# Fitting an antibody to a DUF6957 protein

The site on this DUF6957 family protein from Pseudoalteromonas posed a problem of mixed chemistry. Its helices and loops set tryptophan, methionine and proline among charged side chains and backbone groups, so an antibody had to cover greasy surfaces while satisfying their polar neighbours. All structures and outcomes here were computed, and experiments might show otherwise.

Target sequence: MKHNPFVASHFLLNGESVGLGCKDNSWHKLMRFCGELDPNLPVNVVKDWLWVNVKFDAVGQKFGPSYLIWSNNVIWSHDELPNVRSKLFVKCHKRCVFEAEDGFYILVGDGRLQDMRLIF

Starting antibody variable domains: VH: QVQLQQSGPELEKPGASVKISCKASGYDFTKRFMNWVKQSHGKSLEWIGLIFPEFDDPSYNQKFRGKATLTVDKSSSTAYMDLLSLTSEDSAVYFCARFVGHTGSFLYWGSGTPVTVSS VL: DIELTQSPAIMSASPGEKVTMTCSASSSRYFMHWYQQKSGTSPKRWIYDISNLASGVPGRFSGSGSGNSYSLTISSVEAEDDATYYCQQAGLFYSTFGSGTKVEIK

Predicted structure:
Amino acid sequence: MKHNPFVASHFLLNGESVGLGCKDNSWHKLMRFCGELDPNLPVNVVKDWLWVNVKFDAVGQKFGPSYLIWSNNVIWSHDELPNVRSKLFVKCHKRCVFEAEDGFYILVGDGRLQDMRLIF
Amino acid sequence: QVQLQQSGPELEKPGASVKISCKASGYDFTKRFMNWVKQSHGKSLEWIGLIFPEFDDPSYNQKFRGKATLTVDKSSSTAYMDLLSLTSEDSAVYFCARFVGHTGSFLYWGSGTPVTVSS
Amino acid sequence: DIELTQSPAIMSASPGEKVTMTCSASSSRYFMHWYQQKSGTSPKRWIYDISNLASGVPGRFSGSGSGNSYSLTISSVEAEDDATYYCQQAGLFYSTFGSGTKVEIK
């Protein structure tokens, strides 16, 4: 979907540490955990990930959290993708499994907070 | 392209062990799960388990725990299955197989290794 | 444990007939797949994710189903369809197969 042609130009690139994620040697067990939660969703294993906080410039509208995972460092995915951009956040499990509408994102190591502002 | 080449037929006696192999080519062996499937007397298919070669990390169908042992040799892109304490019930064709996508459908299969256990 | 019950075990059909086989699953959590196997060969992926035809599978084949009941249909059988068809439910770390439906073309 094309929300706003200027979204990337307003993206803040500095970010604080998220303080979530798993160790490099434990993510294969988390793949098993994801399969037990929902075997119909794909699993992605990512490093150097961004926890993107999506902010809306909409008057009077309050909704639950709007988060995404972005990463250009994909350790493992079903389609050997060089990068991933998740759909919206559903739940975080075990402080390191980001469940999104489109699948699971296993977060290896720490990541950075990034704000993204959607302008309507 | 992707090929899974299995070792040849085995004839063994009860109580023995056998090790069968599956050599993979045409993809990054360490980054994809390798599965094993048993087919008894031409009709039944049973999933034995899988191994993720990068971590040498097998996972087994509970029915085959203690019967089958899955290992890999990453340098030769070869997966192995050991069958222990053979009985006539272990007589079957054994396939290696690789799924594609996230739903576990097996697109690639080896040609099968017949194992016969004579009493 | 997840069990798949395939029916019928064996069926006969004449060329041009419509054939339907079923696979009942104890769980609705997993994707359903189908394989064709001819005598002396490895299984071939035939239908995956309930209804997607694998590459090279003729358009006369279709898959359908939801919940606990799934079917494979051949709209007009041909002699080359003489084979055994297996259903499978699977995820990343789990797989189980049905007992098969043998289709004999007369």

Numbering ran sequentially along each chain, with antibody residues labelled heavy or light. Each mutant was built on and compared with the template, the best design up to that point.

## Heavy phenylalanine 55 to leucine, light phenylalanine 31 to aspartate, light leucine 92 to phenylalanine

Predicted binding was far weaker with these substitutions. Originally, heavy Phe55 lay against target Trp27 and His28, light Phe31 against target Asn40, and light Leu92 against target Met31 and His78. The mutant could not be placed reliably, leaving the cause unresolved.

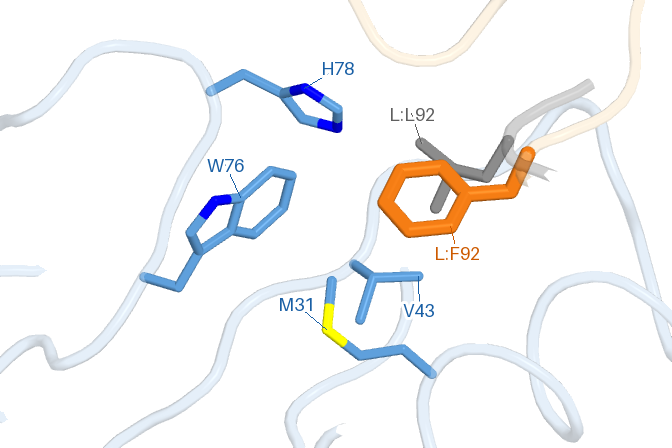
Light leucine 92 (gray) to phenylalanine (orange), with target Met31, Val43, Trp76 and His78 in blue. Here and below, any dashes link polar atoms that lie close in one sampled model; the description keeps to bonds found in a majority of the models.

## Light phenylalanine 31 to alanine

Alanine left predicted affinity about level, and the template was kept. The ring had rested on target Asn40, which the methyl group hardly reached, suggesting that this ring was dispensable.

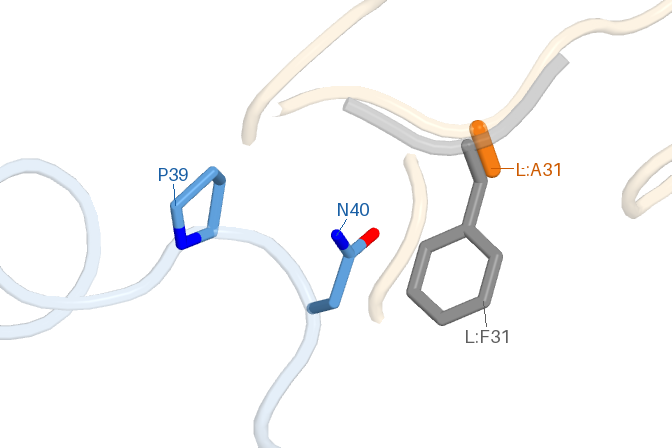
Light phenylalanine 31 to alanine, with target Pro39 and Asn40.

## Heavy phenylalanine 99 to proline

The proline mutant ranked better and became the template. Neither residue touched the target consistently, but heavy Lys31 gained packing against target Trp76, and heavy Glu54 against target Trp27. Proline restricts the backbone, so it may have helped indirectly by shaping its loop.

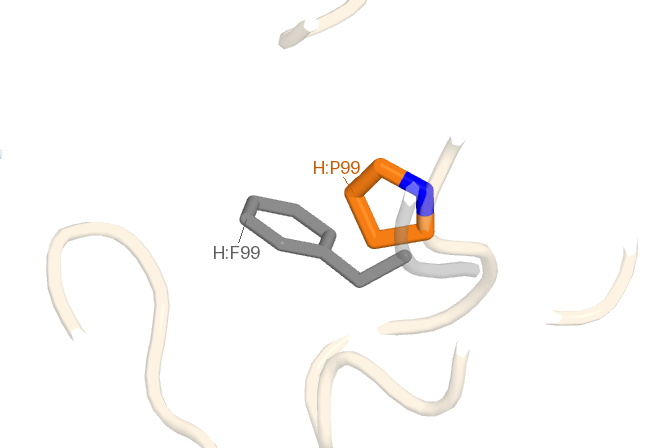
Heavy phenylalanine 99 to proline, with no target residue near enough to show.

## Heavy serine 59 to tryptophan

Predicted affinity fell with tryptophan. Serine's hydrogen bond to target Arg32 gave way to packing, and heavy His102 lost its bond to the backbone of target Asn40. A bulky ring was apparently a poor exchange for a small hydroxyl group beside this arginine.

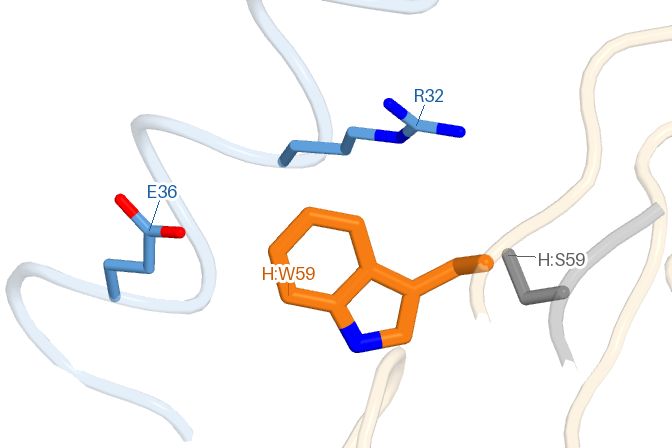
Heavy serine 59 to tryptophan, with target Arg32 and Glu36.

## Light phenylalanine 31 to valine, light phenylalanine 93 to tyrosine

This pair was expected to enhance affinity and was carried forward. Light Tyr93 kept the ring's contacts with target Met31 and Arg32 while adding a hydrogen bond to the backbone of target His28. Heavy Phe52 also reached target Met31, whereas light Val31 only grazed target Asn40. The added hydroxyl offered a plausible explanation, though neither substitution was tested alone.

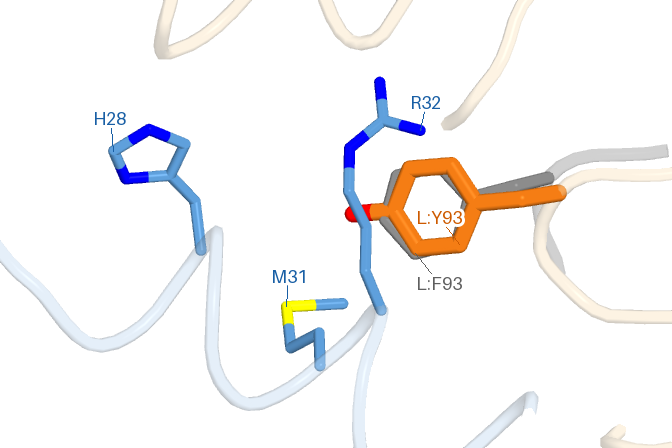
Light phenylalanine 93 to tyrosine, with target His28, Met31 and Arg32.

## Heavy aspartate 28 to arginine

Reversing this charge made little difference to predicted binding, and the template stood. Aspartate had scarcely met target Glu80, while arginine lay against it and formed a salt bridge. The cost of taking water away from both charges may have cancelled their attraction.

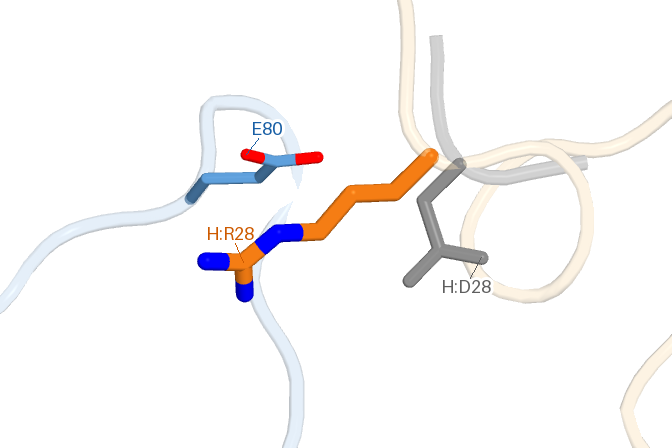
Heavy aspartate 28 to arginine, with target Glu80.

## Heavy arginine 32 to lysine

The lysine mutant ranked about the same and was not adopted. Arginine had hydrogen-bonded to the backbone of target Ser77, whereas lysine bonded to that of target His78 and leaned on target Glu80. Light Tyr93 lost its hydrogen bond, so gains and losses may have balanced.

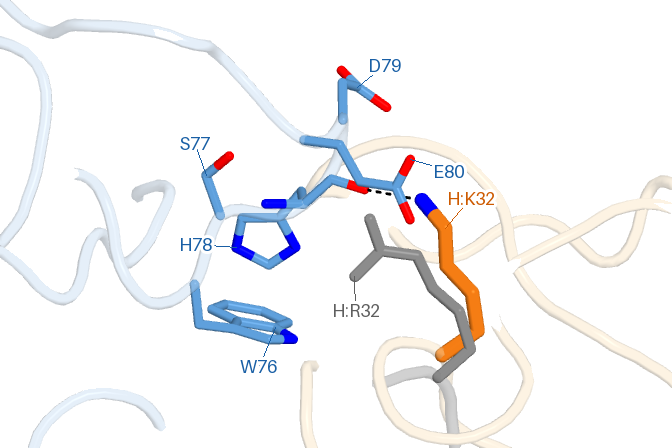
Heavy arginine 32 to lysine, with target Trp76 through Glu80.

## Heavy phenylalanine 55 to histidine, heavy glycine 101 to phenylalanine

Together, these substitutions were expected to reduce affinity. Heavy His55 still covered target Trp27 and His28, and heavy Phe101, like glycine, merely brushed target His78 and Asp79. A hydrogen bond was lost at light Tyr93 and another gained at heavy Arg32, so the contacts gave no clear explanation.

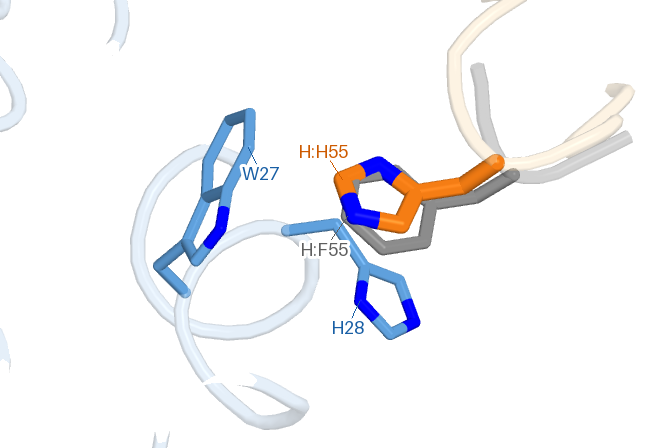
Heavy phenylalanine 55 to histidine, with target Trp27 and His28.

## Light tyrosine 93 to asparagine

With asparagine, predicted binding was weaker. The shorter side chain still met target Arg32 but lost both the packing against target Met31 and the bond to the backbone of target His28. Heavy Phe52 also lost touch with that methionine. Polarity alone apparently could not replace tyrosine's reach and aromatic surface.

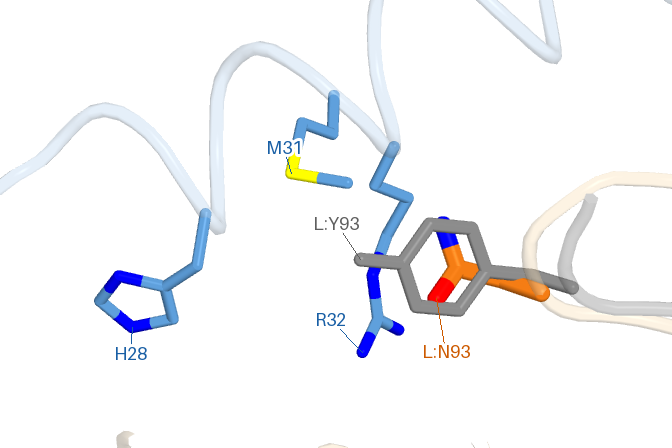
Light tyrosine 93 to asparagine, with target His28, Met31 and Arg32.

## Heavy proline 58 to threonine, light valine 31 to isoleucine, light glycine 91 to serine

Predicted affinity rose, and all three substitutions entered the template. Two positions that had lacked lasting contacts now joined the interface: the backbone of heavy Thr58 hydrogen-bonded to target Arg32, and light Ser91 settled against target Pro39. Light Ile31, one carbon larger than valine, restored packing against target Asn40. Nearby, light Leu92 shifted from target Met31 to Trp76 and His78. The benefit could not be assigned to any single substitution.

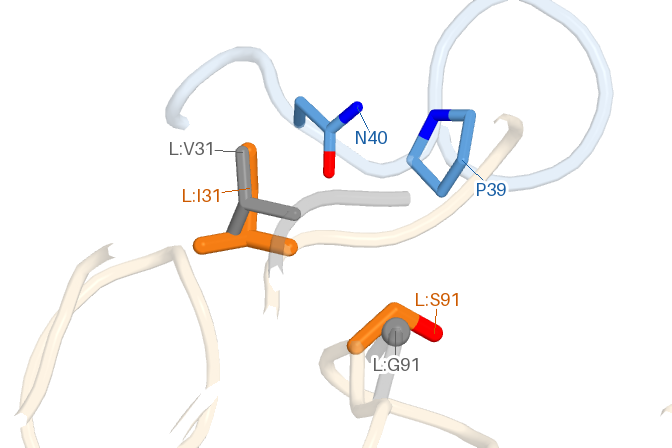
Light valine 31 to isoleucine and light glycine 91 to serine, with target Pro39 and Asn40.

## Heavy serine 59 to glutamine, heavy histidine 102 to valine, light tyrosine 93 to glutamate

This mutant ranked far worse. Heavy Gln59 touched target Arg32 without serine's hydrogen bond, and heavy Val102 kept histidine's packing but not its bond to the backbone of target Asn40. Light Glu93 gained a salt bridge to target Arg32 while giving up target His28 and Met31. The new charge pair seemingly could not repay the combined losses.

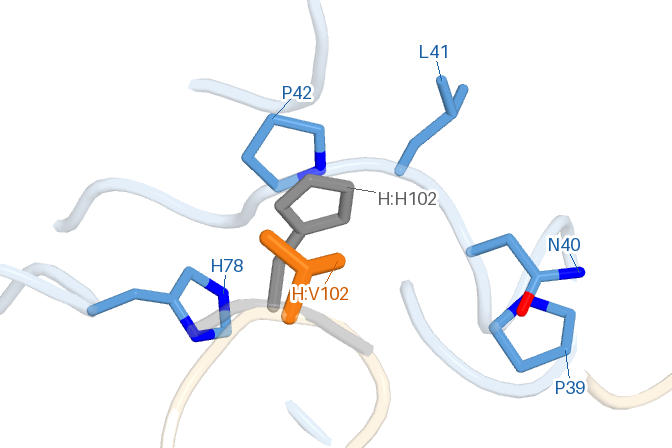
Heavy histidine 102 to valine, with target Pro39 through Pro42 and His78.

## Heavy phenylalanine 55 to tyrosine, heavy serine 59 to threonine, light arginine 29 to tyrosine

The combination gave weaker predicted binding. Heavy Tyr55 added a hydrogen bond to target Trp27, and heavy Thr59 preserved the one to target Arg32. However, light Tyr29 lacked arginine's bonds to the backbone of target Gly35 and Glu36, and heavy Phe52 lost target His28 and Met31. Arginine suits the exposed carbonyls at a helix end, so its removal may have contributed.

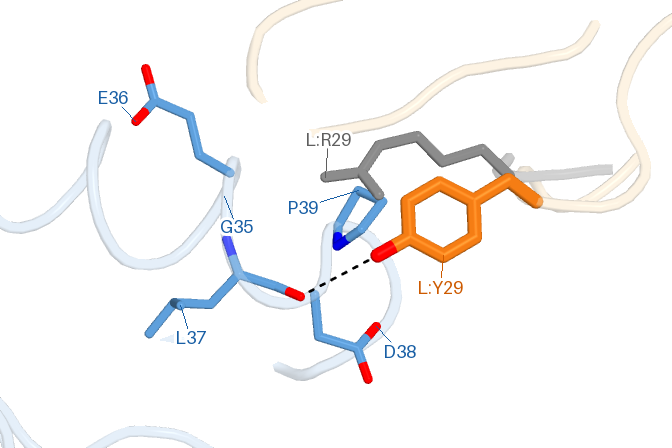
Light arginine 29 to tyrosine, with target Gly35 through Pro39.

## Heavy phenylalanine 33 to tryptophan, heavy phenylalanine 55 to tyrosine, heavy serine 59 to asparagine

Predicted affinity fell for this trio. Heavy Trp33 kept target Met31 and added target Trp76, and heavy Tyr55 again bonded to target Trp27, but heavy Asn59 lost the hydrogen bond to target Arg32. Heavy Phe52 no longer covered target His28, Met31 or Trp76, perhaps because the larger rings crowded it out.

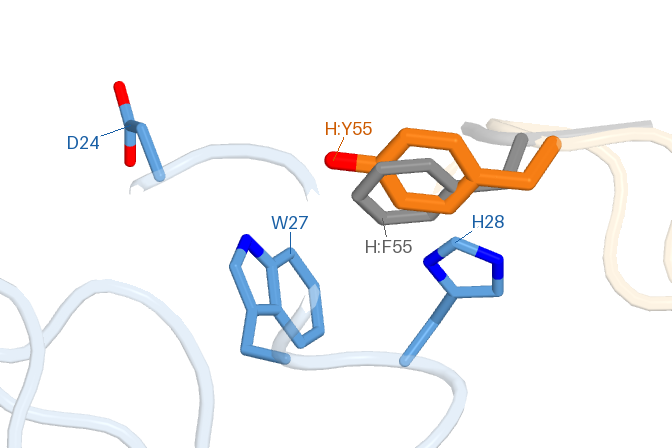
Heavy phenylalanine 55 to tyrosine, with target Asp24, Trp27 and His28.

## Heavy phenylalanine 55 to leucine, light arginine 29 to asparagine, light tyrosine 93 to alanine

These substitutions were expected to reduce affinity sharply. They removed two rings that had covered target Trp27, His28, Met31 and Arg32, along with the arginine that had bonded to target Gly35 and Glu36. No dependable structure of the complex emerged, so the new contacts remained unknown.

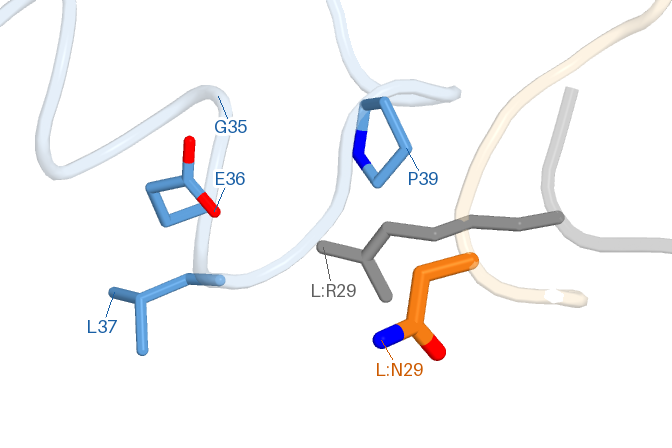
Light arginine 29 to asparagine, with target Gly35, Glu36, Leu37 and Pro39.

## The final design and what the predictions favored

The best design ranked far better than the start and had a confidently predicted interface. It carried heavy proline 58 to threonine, heavy phenylalanine 99 to proline, light phenylalanine 31 to isoleucine, light glycine 91 to serine and light phenylalanine 93 to tyrosine.

Final sequences: VH: QVQLQQSGPELEKPGASVKISCKASGYDFTKRFMNWVKQSHGKSLEWIGLIFPEFDDTSYNQKFRGKATLTVDKSSSTAYMDLLSLTSEDSAVYFCARPVGHTGSFLYWGSGTPVTVSS VL: DIELTQSPAIMSASPGEKVTMTCSASSSRYIMHWYQQKSGTSPKRWIYDISNLASGVPGRFSGSGSGNSYSLTISSVEAEDDATYYCQQASLYYSTFGSGTKVEIK

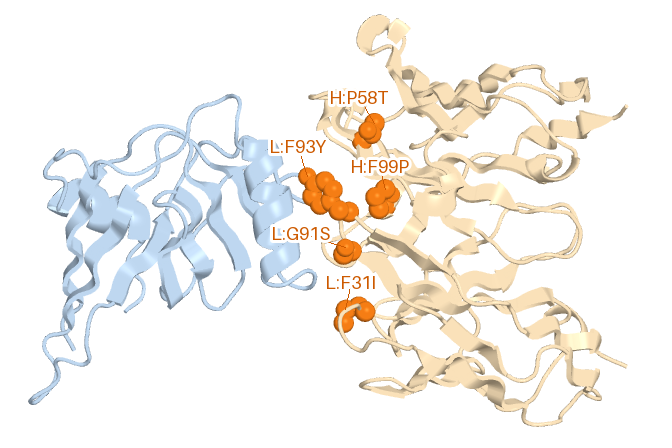
The final complex, with the target pale blue, the antibody pale orange and the substituted side chains as orange spheres.

The predictions favored aromatic cover over target Trp27, His28 and Met31, supplied by heavy Phe33, Phe52 and Phe55 and by light Tyr93, whose hydroxyl also reached the backbone. Heavy His102 and light Tyr30, Ile31, Ser91 and Leu92 fitted against the target's loops, while proline was preferred to phenylalanine at heavy position 99 despite making no steady contact.

Around that packing, the favored design met target Arg32 with the charge of heavy Asp57, the backbone of heavy Thr58 and the small hydroxyl of heavy Ser59. Light Arg29 and heavy Lys31, Arg32 and His102 hydrogen-bonded to the target's backbone.

The predictions argued most directly against tryptophan's bulk at heavy position 59 and asparagine's short reach at light position 93. Replacing heavy Phe55, heavy His102 or light Arg29 also looked risky, though each was changed only in combination. An extra salt bridge to target Glu80 brought no clear gain, and new contacts were most promising when they left the existing aromatic packing and hydrogen bonds in place.